The surface this nanobody covers on its target, a DUF3211 domain-containing protein from Thermofilum sp., is mostly beta strand. It mixes valines and leucines with charged side chains, and takes in a few loop residues and an arginine from a helix.

Target: MQNFRLANPEALVDIYRRVAQEAAPAKNVSRGGADLRKLDEAGSNLELVITYVYKPGRFAKEKTVVAVVPVKRAENGVFVGEVGATVIRVLSMKKGNLEEEWSGSLEEAKAQLPEVVGAFEADMEALTKTLSKRS

Starting nanobody: QVQLQESGGGLVQPGGSLRLSCAASGTGSRLYIVGWYRQAPGKERELVASIIGDGRTNYAESVEGRFTISRDNVKNTLYLQMNSLKPEDTAMYYCRDELSKSWGQGTQVTVSS

The two are predicted to dock like this:
Amino acid sequence: MQNFRLANPEALVDIYRRVAQEAAPAKNVSRGGADLRKLDEAGSNLELVITYVYKPGRFAKEKTVVAVVPVKRAENGVFVGEVGATVIRVLSMKKGNLEEEWSGSLEEAKAQLPEVVGAFEADMEALTKTLSKRS
Amino acid sequence: QVQLQESGGGLVQPGGSLRLSCAASGTGSRLYIVGWYRQAPGKERELVASIIGDGRTNYAESVEGRFTISRDNVKNTLYLQMNSLKPEDTAMYYCRDELSKSWGQGTQVTVSS
Repeated sequence: MQNFRLANPEALVDIYRRVAQEAAPAKNVSRGGADLRKLDEAGSNLELVITYVYKPGRFAKEKTVVAVVPVKRAENGVFVGEVGATVIRVLSMKKGNLEEEWSGSLEEAKAQLPEVVGAFEADMEALTKTLSKRS
Repeated sequence: QVQLQESGGGLVQPGGSLRLSCAASGTGSRLYIVGWYRQAPGKERELVASIIGDGRTNYAESVEGRFTISRDNVKNTLYLQMNSLKPEDTAMYYCRDELSKSWGQGTQVTVSS
């Protein structure tokens, strides 16, 4: 997976949403949105948070899958999305509570959630191509 | 550190209404996957309502149709509108940011005649 780069991270979520609309995920996966979080006051460490809704089987409850992509400012002022460092978190309803069922690296998630990881990788590939055309 | 502060609780008669607020602040405090929980004396804490991602909502069966969760992304505030309150809604109400796993301090709701 290639990293993406952009000068203005404030536009990232809007660009993601436009790109994500161009591809259909697997039929048991839908997109639940995205957000950009600032992790420090300087705005040098951000997270792109992408949500998927995943239904693993006909009788299984839906799960919320959250992909957390680090987005860090490099020395030249350009922000780099570190796609390979993505953390995948799975939230599900347990005993009337929304609980984190599982979390892991992108590589670990490929074995557990192949349909969601496939959608995420397609989204990241499209995002990376779009952002590279704007440079 | 995400900091959450609930407000709007109080004493109300059955059939009354209250609106709870949860103001979020601090680094990483975006209200994106968030919920309201409640805990009555002697009971386990339970999810009352949640907003996930771009606005998908979920409600406990016991409150569906009576309670409404909403979010103001400009004010970074989560709300719970509680209508047709019943004595069994009496509890301490907490907001939670599911990404940071942060809890508020809680606001007491008491429904009694």

Nothing here is measured in a lab: structures and outcomes alike are computed predictions. Numbering runs sequentially along each chain, not by an antibody scheme. Every replacement is in the binder, and each mutant is compared with the working design, the best so far.

Is R30Y/Y32F/R56Y likely to strengthen binding?

Result: No, it probably weakens it greatly. In CDR1, position 30 gives up its salt bridge to target D35, and F32 keeps its packing but lacks the hydroxyl that bonded to target G33, A34 and T51. In CDR2, Y56 trades contact with target V53 for a hydrogen bond to E62.

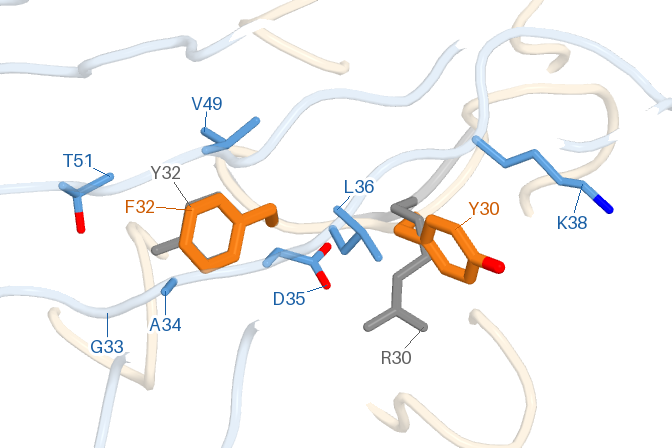
Y32F and R30Y near target G33, A34, D35 and T51, with old side chains gray, new ones orange and target residues blue. Dashes in these pictures mark polar contacts in a single prediction; only those that persist from model to model count as bonds in the text.

Does R30H/R56P help, hurt, or make no difference?

Result: It hurts badly in the prediction. H30 hydrogen-bonds to target D35 in place of the salt bridge, although binder R71 now pairs with that acid. P56 leaves target V53, and binder D54 loses its backbone bond to target G32, perhaps because proline constrains the loop.

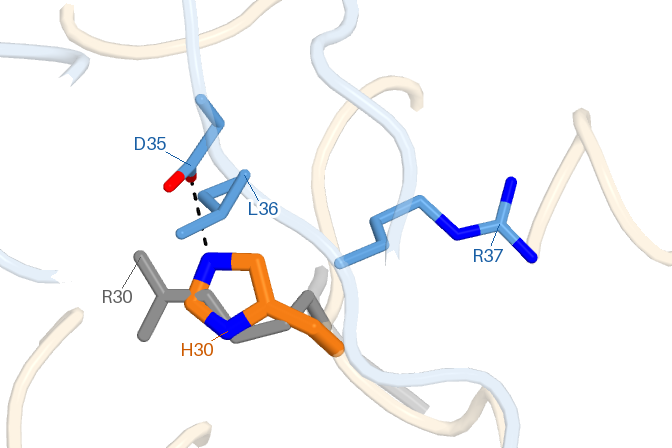
R30H beside target D35, L36 and R37.

Is I52V/L99V expected to increase affinity for the target?

Result: No; a large decrease is expected. V52 still touches target T64. In CDR3, V99 keeps target R37 but loses V49 and the backbone hydrogen bond to R89, suggesting that valine is too short here.

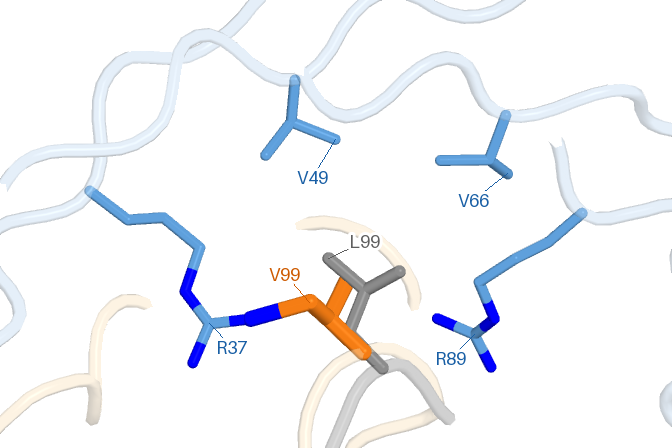
L99V among target R37, V49, V66 and R89.

Would you expect Y32F/D54E/E98Y to destabilise the complex?

Result: No, the complex is likely stabilised. F32 sheds its hydrogen bonds but still lies across target G33, A34, D35, V49 and T51. The longer E54 keeps the salt bridge to target R17 and adds a bond to the A34 backbone. Binder Y98 and framework Y37 both gain hydrogen bonds to the backbone of target L98. These new bonds may outweigh those lost, and this becomes the working design.

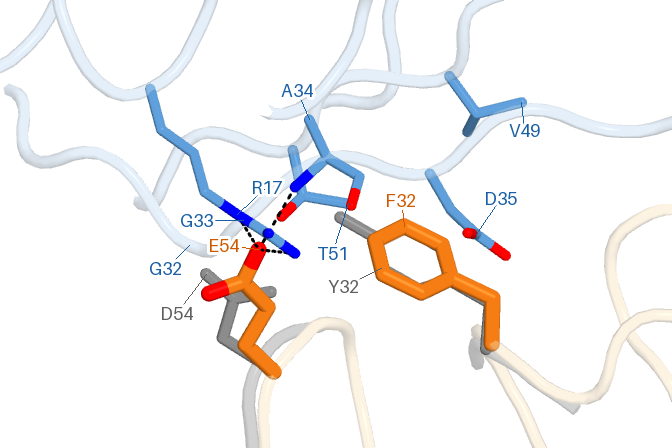
Y32F and D54E with target R17, G32, G33, A34 and T51.

Is T27W/G53L/L99Y likely to strengthen binding?

Result: No, it probably weakens it substantially. Y99 hydrogen-bonds to target R37 and E47 but leaves V49, while W27 swaps target L39 for K38 and E41. L53 moves against target G33 and A34, and binder F32 loses both, which suggests crowding. Binder G28 also loses its backbone bond to target K38.

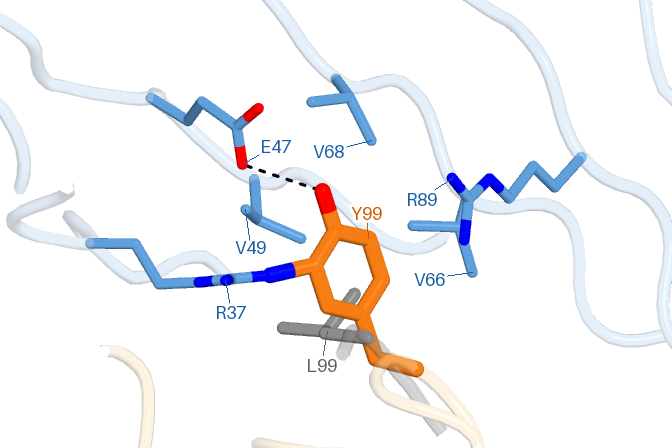
L99Y near target R37, E47, V49 and V68.

How does G53S/L99Y rate: helpful, harmful or neutral?

Result: Very harmful, by prediction. S53 fits against target G32 and T51, but Y99 again exchanges target V49 for V68 and E47. Binder Y37 loses its hold on target N97 and L98. The tyrosine's new polar contact seems to be poor compensation.

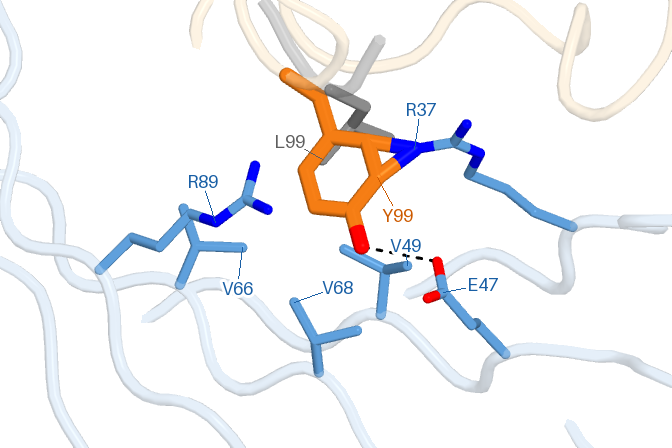
L99Y with target R37, E47, V49 and R89.

Should I33Y/R56F/L99P raise the binder's affinity?

Result: No; a steep fall is expected. The mutant has no reliable placement on the target, so its contacts cannot be read. It alters I33, which touched target T51 and V66; R56, which in the working design pairs with target E62; and L99, which lay against target R37 and V49.

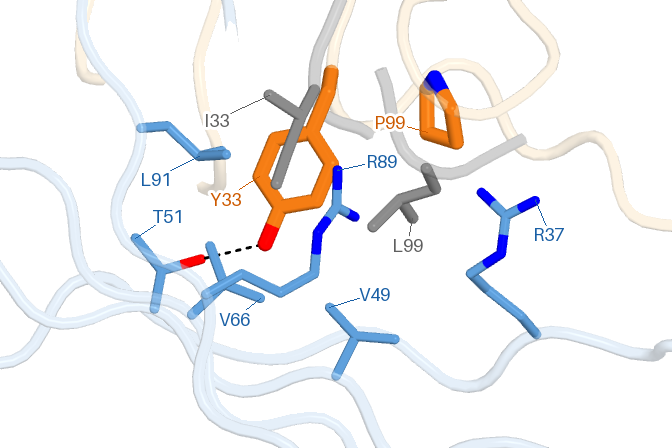
I33Y and L99P with target R37, V49, T51 and V66.

Would T27H/F32H/G53L be expected to destabilise the complex?

Result: Yes, likely by a wide margin. H27 retains target L39 and D40, and L53 meets target T51. But H32 only grazes target D35, where phenylalanine covered a whole patch. A smaller, more polar ring may suit that patch poorly.

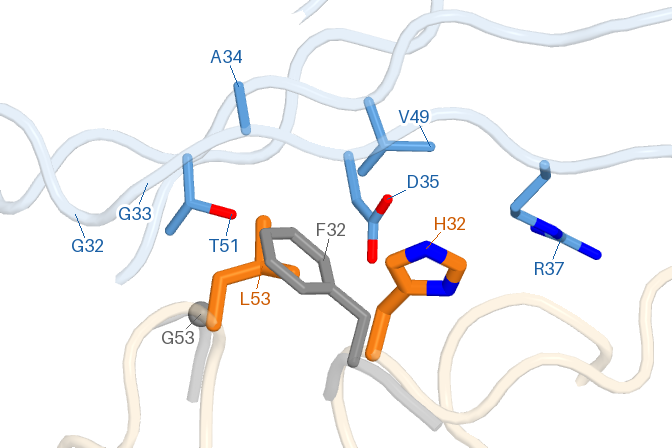
F32H and G53L near target G33, A34, D35, V49 and T51.

Is I33T/L99F likely to tighten binding?

Result: No, it probably makes it far weaker. Threonine puts a small polar group where I33 met target T51 and V66, and phenylalanine adds bulk where L99 met target V49. No trustworthy bound arrangement emerges, so the cause stays open.

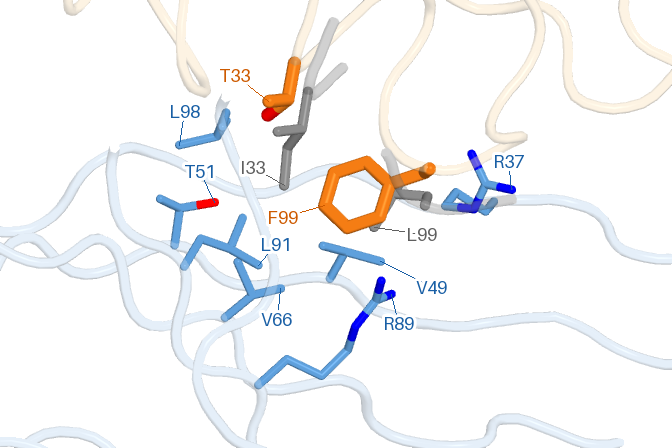
L99F and I33T among target R37, V49, T51 and V66.

Does V34A/I52L/K101R help, hurt, or leave things unchanged?

Result: It is predicted to help. R101 in CDR3 forms a salt bridge with target E100, though, like the lysine, it sits near the positive target R89. Binder position 34 has no lasting target contact either way, and L52 touches target T64 and L98 more lightly than isoleucine did. The salt bridge is a plausible contributor but is not tested alone. All three replacements carry forward.

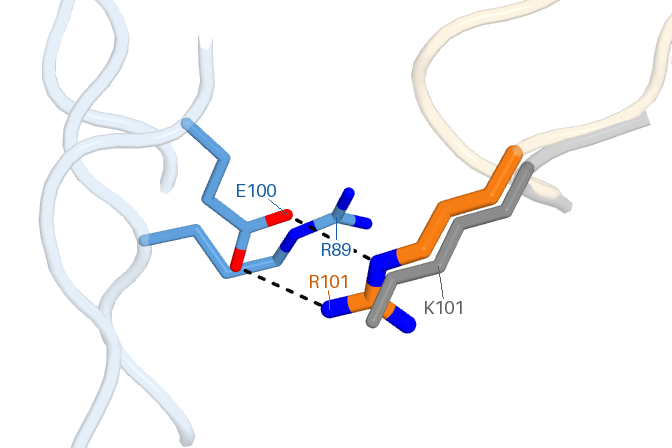
K101R beside target R89 and E100.

Is I33L/S50T expected to increase affinity?

Result: Yes, an increase is expected. L33 rests on target T51 and V66, where isoleucine most recently met V66 and L91. T50 only brushes target L98, as serine did, but binder L52 now settles against that leucine. Better nonpolar fit may explain the gain, despite binder Y98 losing its bond to the target L98 backbone. This is the new working design.

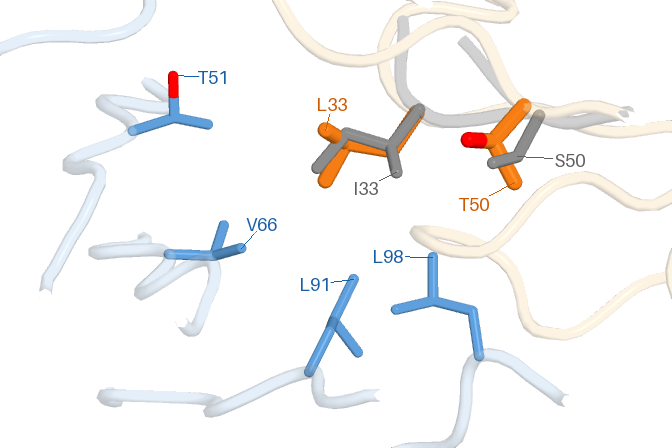
I33L and S50T with target T51, V66, L91 and L98.

Would you expect T27R/F32N/R101L to destabilise the complex?

Result: Yes, it is likely to be severely destabilised. The mutant changes the contact with target L39, D40 and E41, removes the ring covering target V49 and T51, and drops the charge paired with target E100. Its position on the target is too uncertain to show which matters.

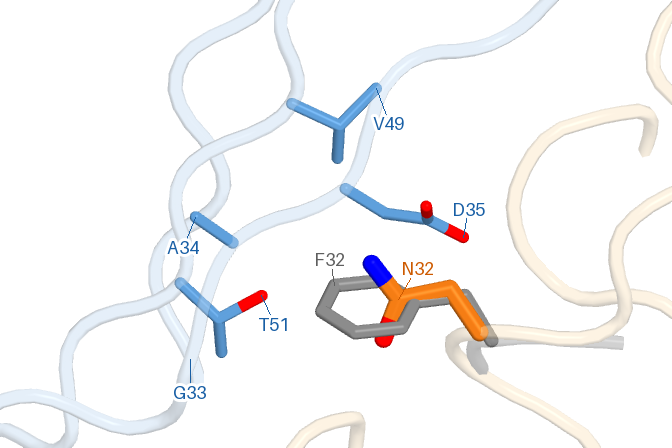
F32N near target G33, A34, D35, V49 and T51.

Is L33K/R56Y/L99K likely to strengthen binding?

Result: No, it probably weakens it sharply. No dependable binding geometry is found. Lysines replace the leucines facing target V66 and V49, and burying charge there would plausibly be costly, especially near target R37 and R89. Y56 also cannot form a salt bridge with target E62.

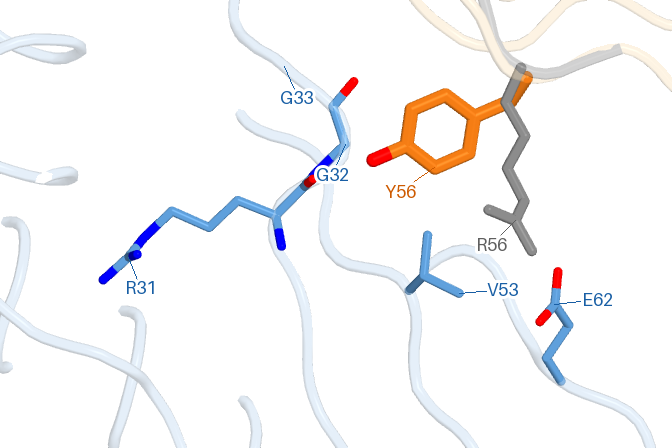
R56Y, laid onto the earlier design's pose, near target G32, G33, V53 and E62.

Is L52I/R56N/L99F helpful, harmful or neutral?

Result: Strongly harmful, as modelled. I52 loosens against target L98, and N56 loses the salt bridge to target E62 and most of its contact with V53. F99 keeps target R37 and V49 and adds V68, but loses the backbone bond to R89, so reaching V49 is apparently not enough.

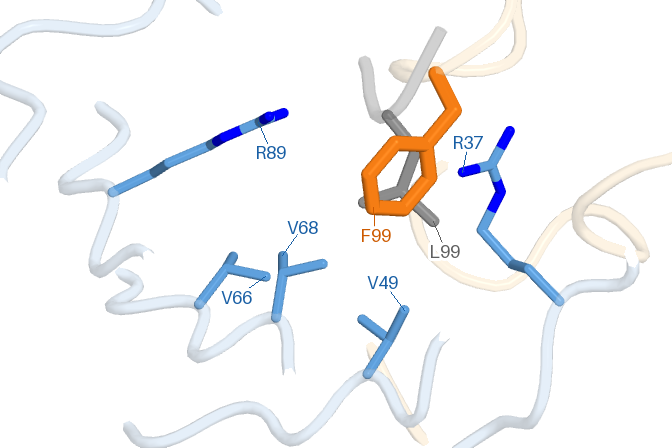
L99F among target R37, V49, V68 and R89.

Is F32L/E54S/R56L expected to raise affinity?

Result: No; a large drop is expected. L32 only skims target V49 and T51, while S54 and L56 forfeit the salt bridges to target R17 and E62. CDR1 loosens too, with binder G28 losing its backbone bond to target R37.

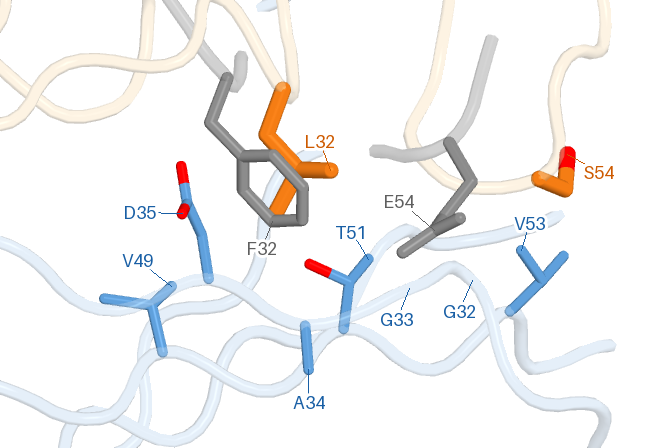
F32L and E54S near target G32, G33, A34, V49 and T51.

Would you expect S100I/R101T to destabilise the complex?

Result: No, stability likely stays about the same. Binder position 100 hardly meets target R37 with either side chain. T101 loses the salt bridge to target E100 but also escapes the like charge of R89, and the two effects may cancel. The working design is kept.

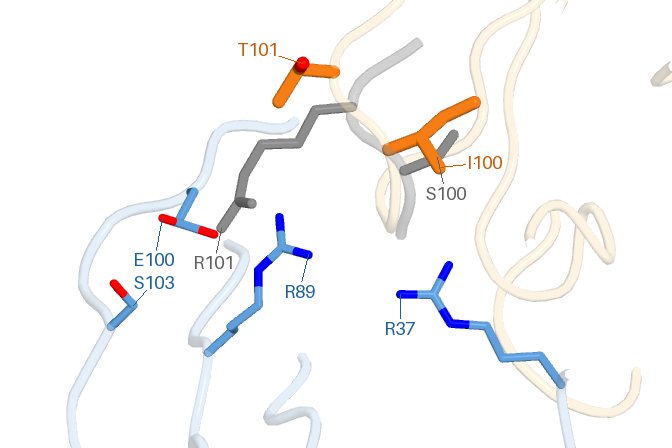
R101T and S100I with target R37, R89, E100 and S103.

The best design overall carries Y32F/I33L/V34A/S50T/I52L/D54E/E98Y/K101R. It is predicted to bind far better than the starting nanobody, with a confidently modelled interface.

Final nanobody: QVQLQESGGGLVQPGGSLRLSCAASGTGSRLFLAGWYRQAPGKERELVATILGEGRTNYAESVEGRFTISRDNVKNTLYLQMNSLKPEDTAMYYCRDYLSRSWGQGTQVTVSS

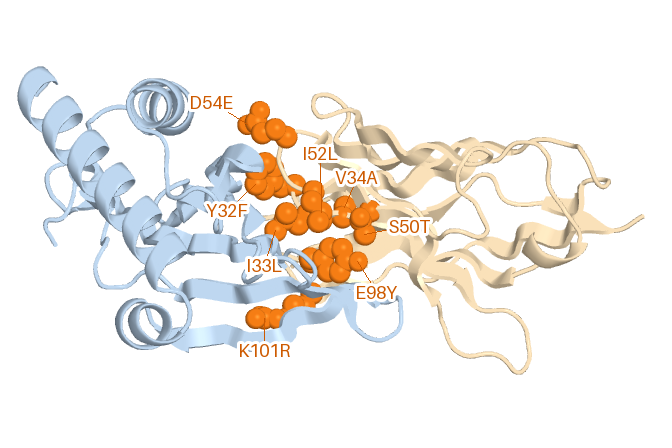
The whole final complex, with the target pale blue, the binder pale orange and side chains that differ from the start as orange spheres.

What does this target want from a binder? Replacements always come in groups here, so each preference is an inference. At the centre, the predictions favor nonpolar side chains that fit: phenylalanine at binder 32 over target G33 to D35, V49 and T51, leucine at 33 against target T51 and V66, and leucine at 99 against target R37 and V49. Binder L52 and Y98 meet target L98, while framework Y37 and L47 hold the area around target N97.

Around that centre, they favor complementary charges: binder R30 for target D35, E54 for target R17, and R56 for target E62. Arginine at binder 101 looks optional. The best design also retains binder T27 and the backbone bonds from G28 to target R37 and K38.

The predictions argue against replacing binder L99, R56 or R30, putting histidine, asparagine or leucine at 32, placing tyrosine, threonine or lysine at 33, or adding a side chain at G53. Every mutant with one of those changes is predicted to bind far worse.